# Fitting a minibinder to Arp2/3 complex subunit 3

A tryptophan stands out at this site, set on a helix among other aromatic rings, with lysines around the edges. It belongs to our target, actin-related protein 2/3 complex subunit 3, part of the machinery that branches actin filaments.

Here is the target: MPAYHSSLMDPDTKLIGNMALLPIRSQFKGPAPRETKDTDIVDEAIYYFKANVFFKNYEIKNEADRTLIYITLYISECLKKLQKCNSRSQGEKEMYTLGITNFPIPGEPGFPLNAIYAKPASKQEDETMRAYLQQLRQETGLRLCDKVFDPQNDKPSKWWTCFVKRQFMNKSLSGPGQ

And here is the 66-residue starting binder: STEVIKGLLNFLLGNLDRLLKEAGNDKKKRKKITDTMFEWIKFSVKESPEVYKEALKYEEKYKKAQ

Backbone model:
């Protein structure tokens, strides 16, 4: 199974570090440009997550893939918390808290992929990058609650654990890149 | 798009084939693996009606073969 790359890069896309500053449809304040199309990078990352989670190594084709990868890693953290929630309301509270957590940005200790992301070049770029990544986290967490909780019983779907763990019946799954 | 979900279906079916091969002649284990995998497959592909219909056809084929 191939890794799925972002389709949202174009020649006019602005960068923050070596990440694409992609538009999103967002209720949250932040530096992301407004997306007028039906699908944005957060939608793309959630849609690809079920497939891309099985690929161990990311091939970077362009700067939009760095933005895609960031959101993909964050979805995994979201799902770990959501699987422990007993209601959609609890899930929304947990996602709010997680989204505003002060995670490291590229260049800081603890950022998981420092080798492939560029640190901010200035104080201004630092502030913009930090705000953009928070805006992505807030939007991702909100949309995941719509996907994870079964509207009939208000519980998280058990099948999301299989994606997060990359396991089926306690056996690891093999993929093309494994 | 449909390509991503079709890719996921093929990935899960490939792992199902491997797990069934590993189960050998144990009919109870093969049935449990098949039934459980198709519940996960249907959950995984439900946002694509085309791929969901394809998954149902595979489910019948695999259950007959068990």
């Amino acid at each position: 199974m191939p890794a799925y790359h972002s389709s949202l890069m174009d020649p006019d896309t602005k960068l923050i570090g070596n990440m694409a500053l992609l538009p999103i449809r967002s209720q949250f304040k932040g530096p992301a440009p407004r997306e007028t199309k039906d699908t944005d990078i957060v939608d793309e990352a959630i849609y690809y997550f079920k497939a891309n989670v099985f690929f161990k190594n990311y091939e970077i084709k362009n700067e939009a893939d760095r933005t895609l990868i960031y959101i993909t890693l964050y979805i995994s953290e979201c799902l770990k918390k959501l699987q422990k929630c007993n209601s959609r309301s609890q899930g929304e509270k947990e996602m709010y808290t997680l989204g505003i957590t002060n995670f490291p940005i590229p260049g800081e200790p603890g950022f998981p992929l420092n080798a492939i992301y560029a640190k901010p070049a200035s104080k201004q770029e630092d502030e913009t990058m930090r705000a953009y990544l928070q805006q992505l986290r807030q939007e991702t967490g909100l949309r995941l609650c719509d996907k994870v909780f079964d509207p009939q019983n208000d519980k998280p779907s058990k099948w999301w654990t299989c994606f997060v763990k990359r396991q089926f019946m306690n056996k690891s799954l093999s993929g093309p890149g494994q | 798009s449909t390509e991503v979900i079709k890719g996921l279906l093929n990935f899960l079916l490939g792992n199902l084939d491997r797990l069934l091969k590993e189960a050998g002649n144990d009919k109870k284990k093969r049935k449990k693996i098949t039934d459980t995998m198709f519940e996960w497959i249907k959950f995984s592909v439900k946002e694509s009606p085309e791929v969901y219909k394809e998954a149902l056809k595979y489910e019948e084929k695999y259950k007959k073969a068990q």

Every structure and outcome here is a computed prediction, not a laboratory measurement.

That tryptophan, the target's W159, met the binder's second helix. The binder's first helix ran from target Y47 and Y48 to the target's C-terminal loop. Each new design was made from the best so far, which we'll call the working design.

## 1. F11L

Judged against the working design, F11L left predicted binding about the same. On the first helix, leucine still reached target F54, G175 and P176 but gave up M1, L173 and S174, which the ring had touched. A smaller hydrophobic group apparently sufficed, but F11 stayed.

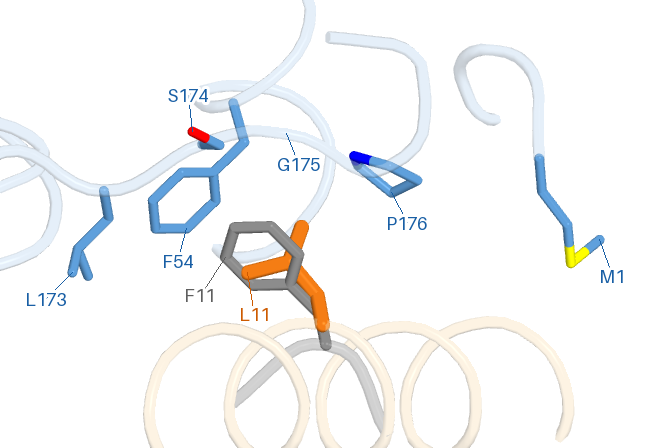
F11L, with the old side chain gray, the new orange, and target residues, including F54 and L173, blue. The close-ups each come from a single predicted structure, whose polar contacts are dashed; the text follows the consensus of the predictions, so the two can differ.

## 2. G7E

G7E versus the working design: far weaker, by prediction. This first-helix glycine had only grazed target M1 and Y4, and with glutamate the binder could not be placed reliably. Perhaps there was no room for a long, charged side chain.

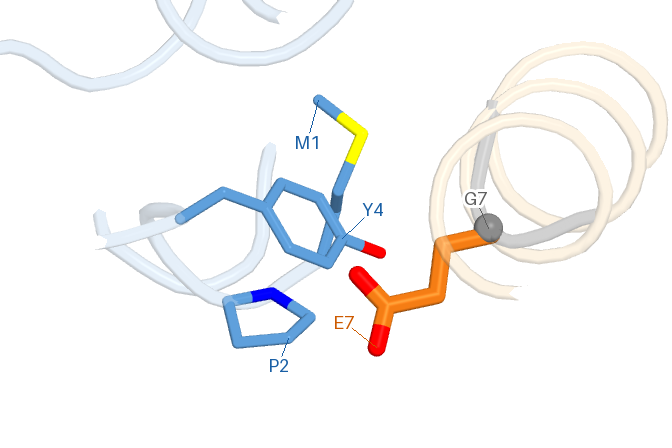
G7E beside target M1, P2 and Y4.

## 3. N15L

The computed verdict on N15L was reduced binding. From the first helix, asparagine had rested against target L173 and hydrogen-bonded to the backbone of S174. Leucine's side chain cannot make that bond, a likely cause, although the variant's position was uncertain.

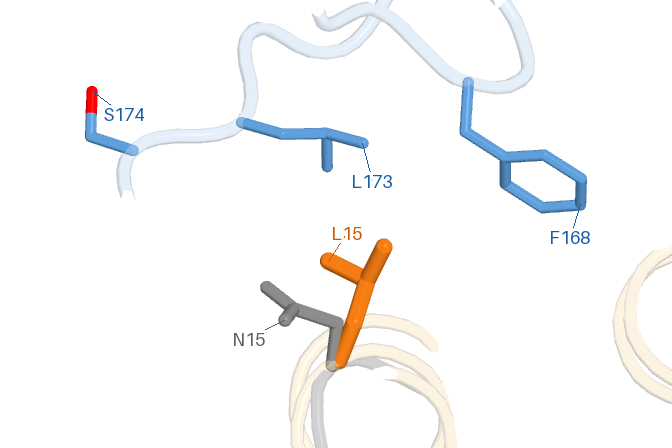
N15L beside target F168, L173 and S174.

## 4. L12S+E22R

Relative to the working design, L12S+E22R made a far poorer predicted binder, with no convincing pose. On the first helix, L12 had brushed target L173, and E22 had formed a salt bridge with target K171. Serine removed hydrophobic bulk, while arginine reversed the charge facing that lysine. Either could have been responsible.

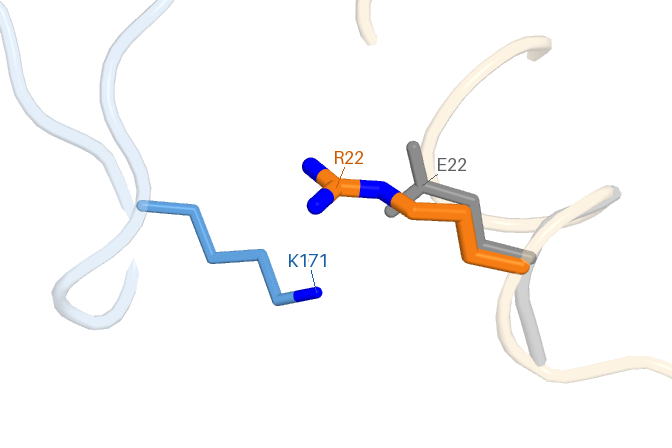
E22R beside target K171.

## 5. E39D+S44G

The E39D+S44G variant's modelled binding underperformed the working design, and its placement was doubtful. On the second helix, E39 had leaned on target W159, while S44 had shared a backbone hydrogen bond with target K50. Aspartate has less reach and glycine can loosen a helix, but we cannot separate their effects.

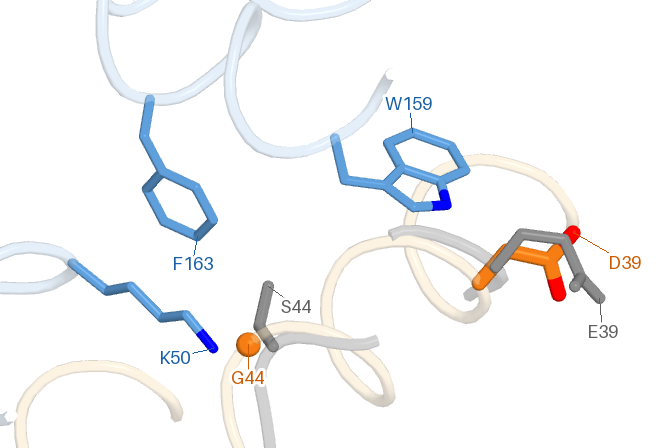
E39D+S44G with target K50, W159 and F163.

## 6. F43M

Carrying F43M, the binder was expected to attach far less firmly. This second-helix ring had nestled among target S157, W159, W160 and F163. With methionine, no dependable arrangement emerged, suggesting that a flexible chain could not replace a flat ring among those aromatics.

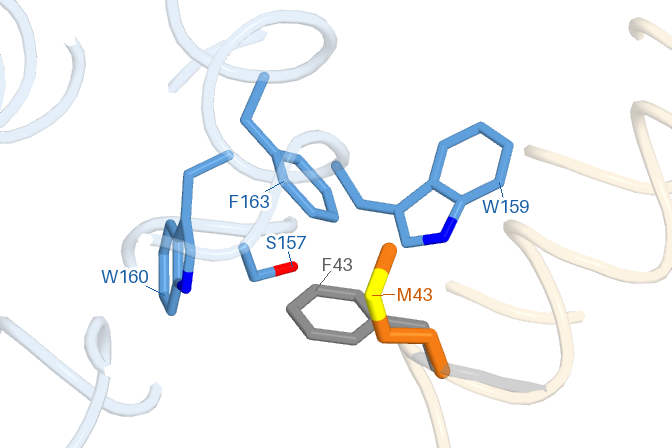
F43M among target S157, W159, W160 and F163.

## 7. T36K

Judged against the working design, T36K brought essentially no change in predicted binding and was not kept. Threonine, on the second helix, had touched target W159, F168 and M169. Lysine lost W159 but held the others, probably through its hydrocarbon stem.

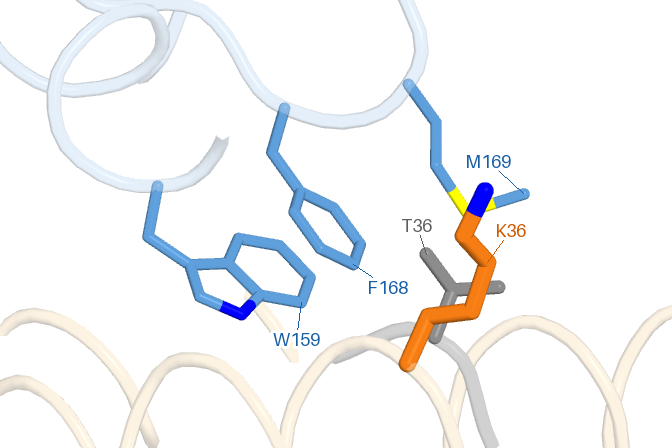
T36K beside target W159, F168 and M169.

## 8. F43L

F43L versus the working design: much weaker predicted binding. Leucine, like methionine, left the binder without a clear pose. Hydrophobicity alone seemed insufficient for the pocket formed by target W159, W160 and F163.

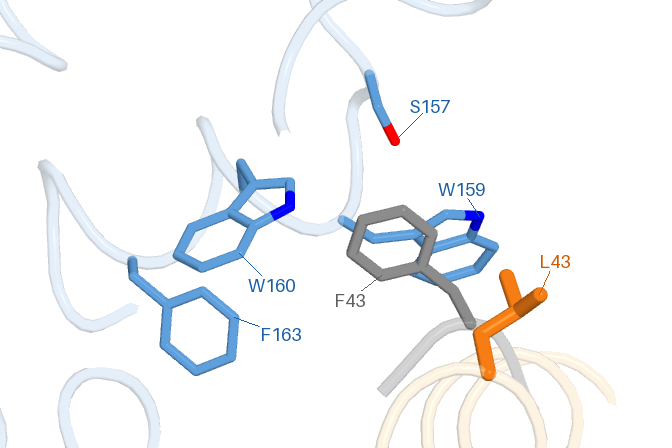
F43L among target S157, W159, W160 and F163.

## 9. M37V

The verdict on M37V was sharply reduced binding in the prediction. Methionine had extended from the second helix to target F168; valine's contacts could not be established. Being short and beta-branched, valine may have both missed that ring and destabilized the helix.

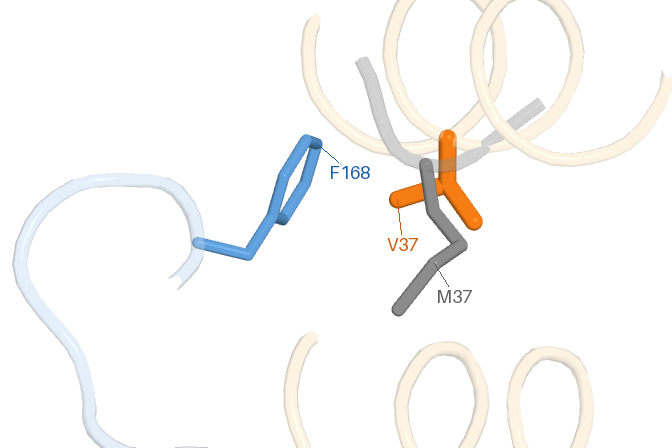
M37V beside target F168.

## 10. K46E

Relative to the working design, K46E made a far better predicted binder. This loop lysine had made no lasting contact, and glutamate only just reached target K50. Elsewhere, binder S1 moved its backbone hydrogen bond from target Y47 to Y48, binder I5 gained target Y48, and binder L8 gained target M1. Binder V4 lost target Y47, and binder E47 lost its salt bridge to target K50.

Those exchanges hardly explain so large a gain. Plausibly, a negative charge suited the neighborhood of target K50 better than a positive one. This became the working design.

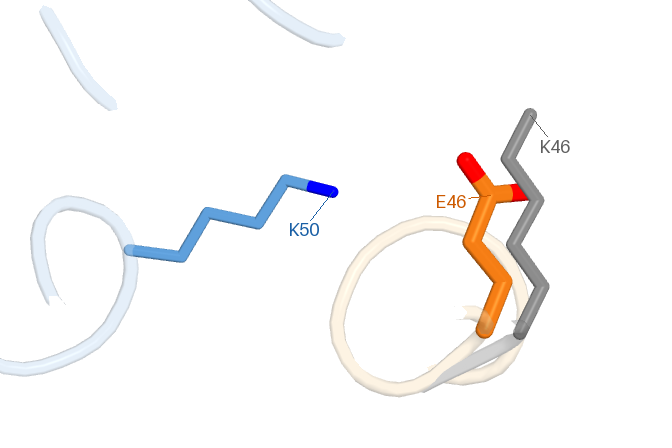
K46E beside target K50.

## 11. T36E+W40F

In computed binding, the T36E+W40F variant outperformed the working design. Binder E36 kept target W159 and F168 but lost M169. Binder F40, one helical turn along, retained the tryptophan's contacts with target W159, C162, F163, F168 and L173, dropping F54. Meanwhile, binder F11 traded target G175 and P176 for Q178.

The smaller ring may have fitted more comfortably, or the glutamate may have suited this lysine-rich site. Neither mutation was tested alone, and both were carried forward.

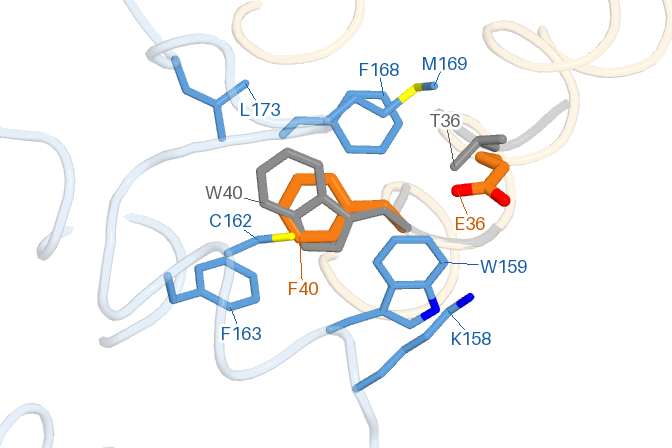
T36E+W40F with target residues including W159, F163, F168 and M169.

## 12. N15L

Carrying N15L, the updated binder was predicted to attach much less firmly. The hydrogen bond to target S174 disappeared, and leucine scarcely met target L173. Binder F11 also lost target F54, S174 and Q178, suggesting that the asparagine had helped hold the target's C-terminal loop against the first helix.

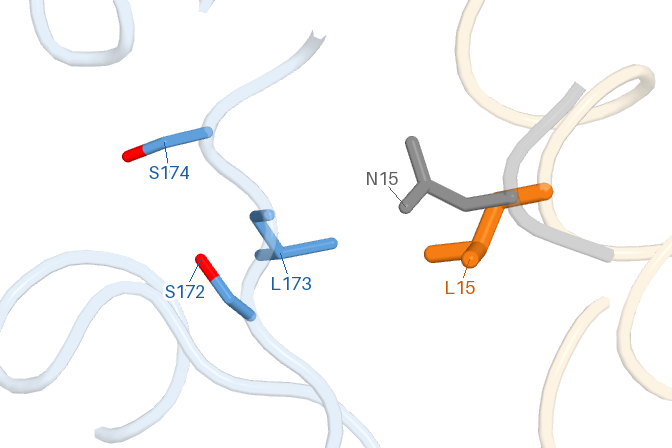
N15L beside target S172, L173 and S174.

## 13. S44I

Judged against the working design, S44I greatly diminished predicted binding and left the pose unresolved. Serine had sat lightly against target K50 and F163, where isoleucine may have been too bulky.

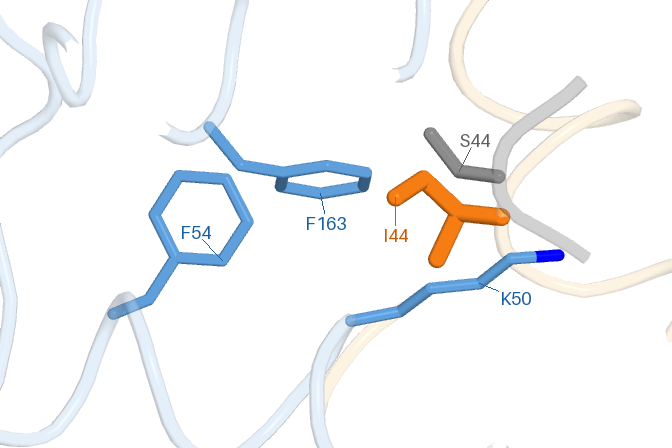
S44I beside target K50, F54 and F163.

## 14. F40I

F40I versus the working design: far weaker, as modelled. Phenylalanine had occupied the hollow lined by target W159, C162, F163, F168 and L173. Isoleucine gave no trustworthy placement, presumably lacking the broad face that both tryptophan and phenylalanine offered.

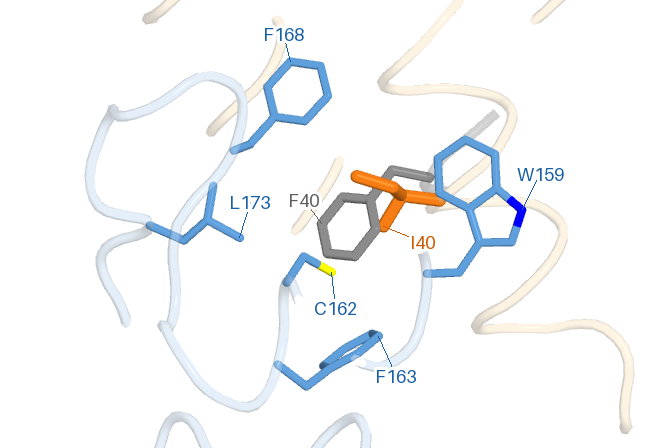
F40I among target W159, C162, F163, F168 and L173.

## 15. F11Y

The predicted verdict on F11Y was greatly reduced binding. Tyrosine kept target F54, L173 and S174, exchanging M1 and Q178 for F55, G175 and P176, while binder F40 lost target L173. Since leucine had been tolerated in the starting design, the trouble may have been fitting a polar hydroxyl into largely hydrophobic surroundings.

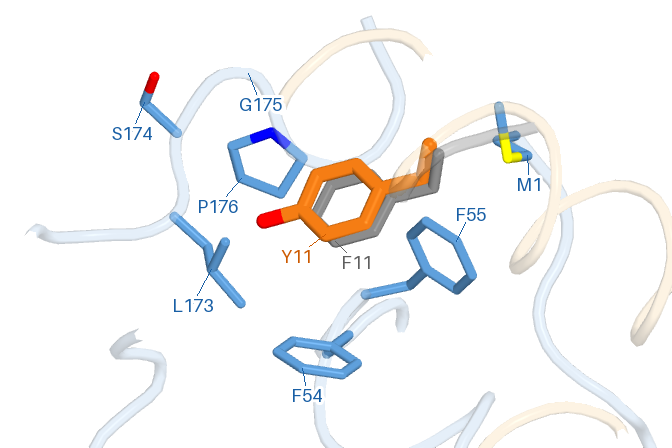
F11Y with target residues including F54, F55 and L173.

## What this target wants

The best design was the eleventh, carrying T36E+W40F+K46E, and it was predicted to bind far better than the start.

Here is its sequence: STEVIKGLLNFLLGNLDRLLKEAGNDKKKRKKITDEMFEFIKFSVEESPEVYKEALKYEEKYKKAQ

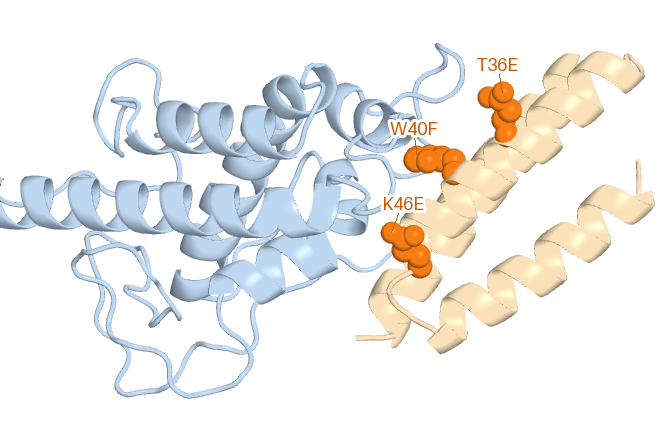
The final complex, target pale blue and binder pale orange, with E36, F40 and E46 as orange spheres.

So what did the predictions favor? On the binder's second helix, they favored aromatic rings at 40 and 43 against target W159 and F163, supported by methionine at 37 and a small serine at 44. Position 36 was more forgiving. On the first helix, they favored glycine at 7, a nonpolar side chain at 11, and asparagine at 15 to bond with the target's backbone.

Around that core, acidic side chains appeared to suit the target's lysines: in the final complex, binder E22, E46 and E47 formed salt bridges with target K171, K50 and K147, respectively.

The predictions argued against replacing the binder's rings at 40 or 43 with aliphatic chains, shortening 37, crowding 7 or 44, adding a hydroxyl at 11, or giving up the hydrogen bond at 15.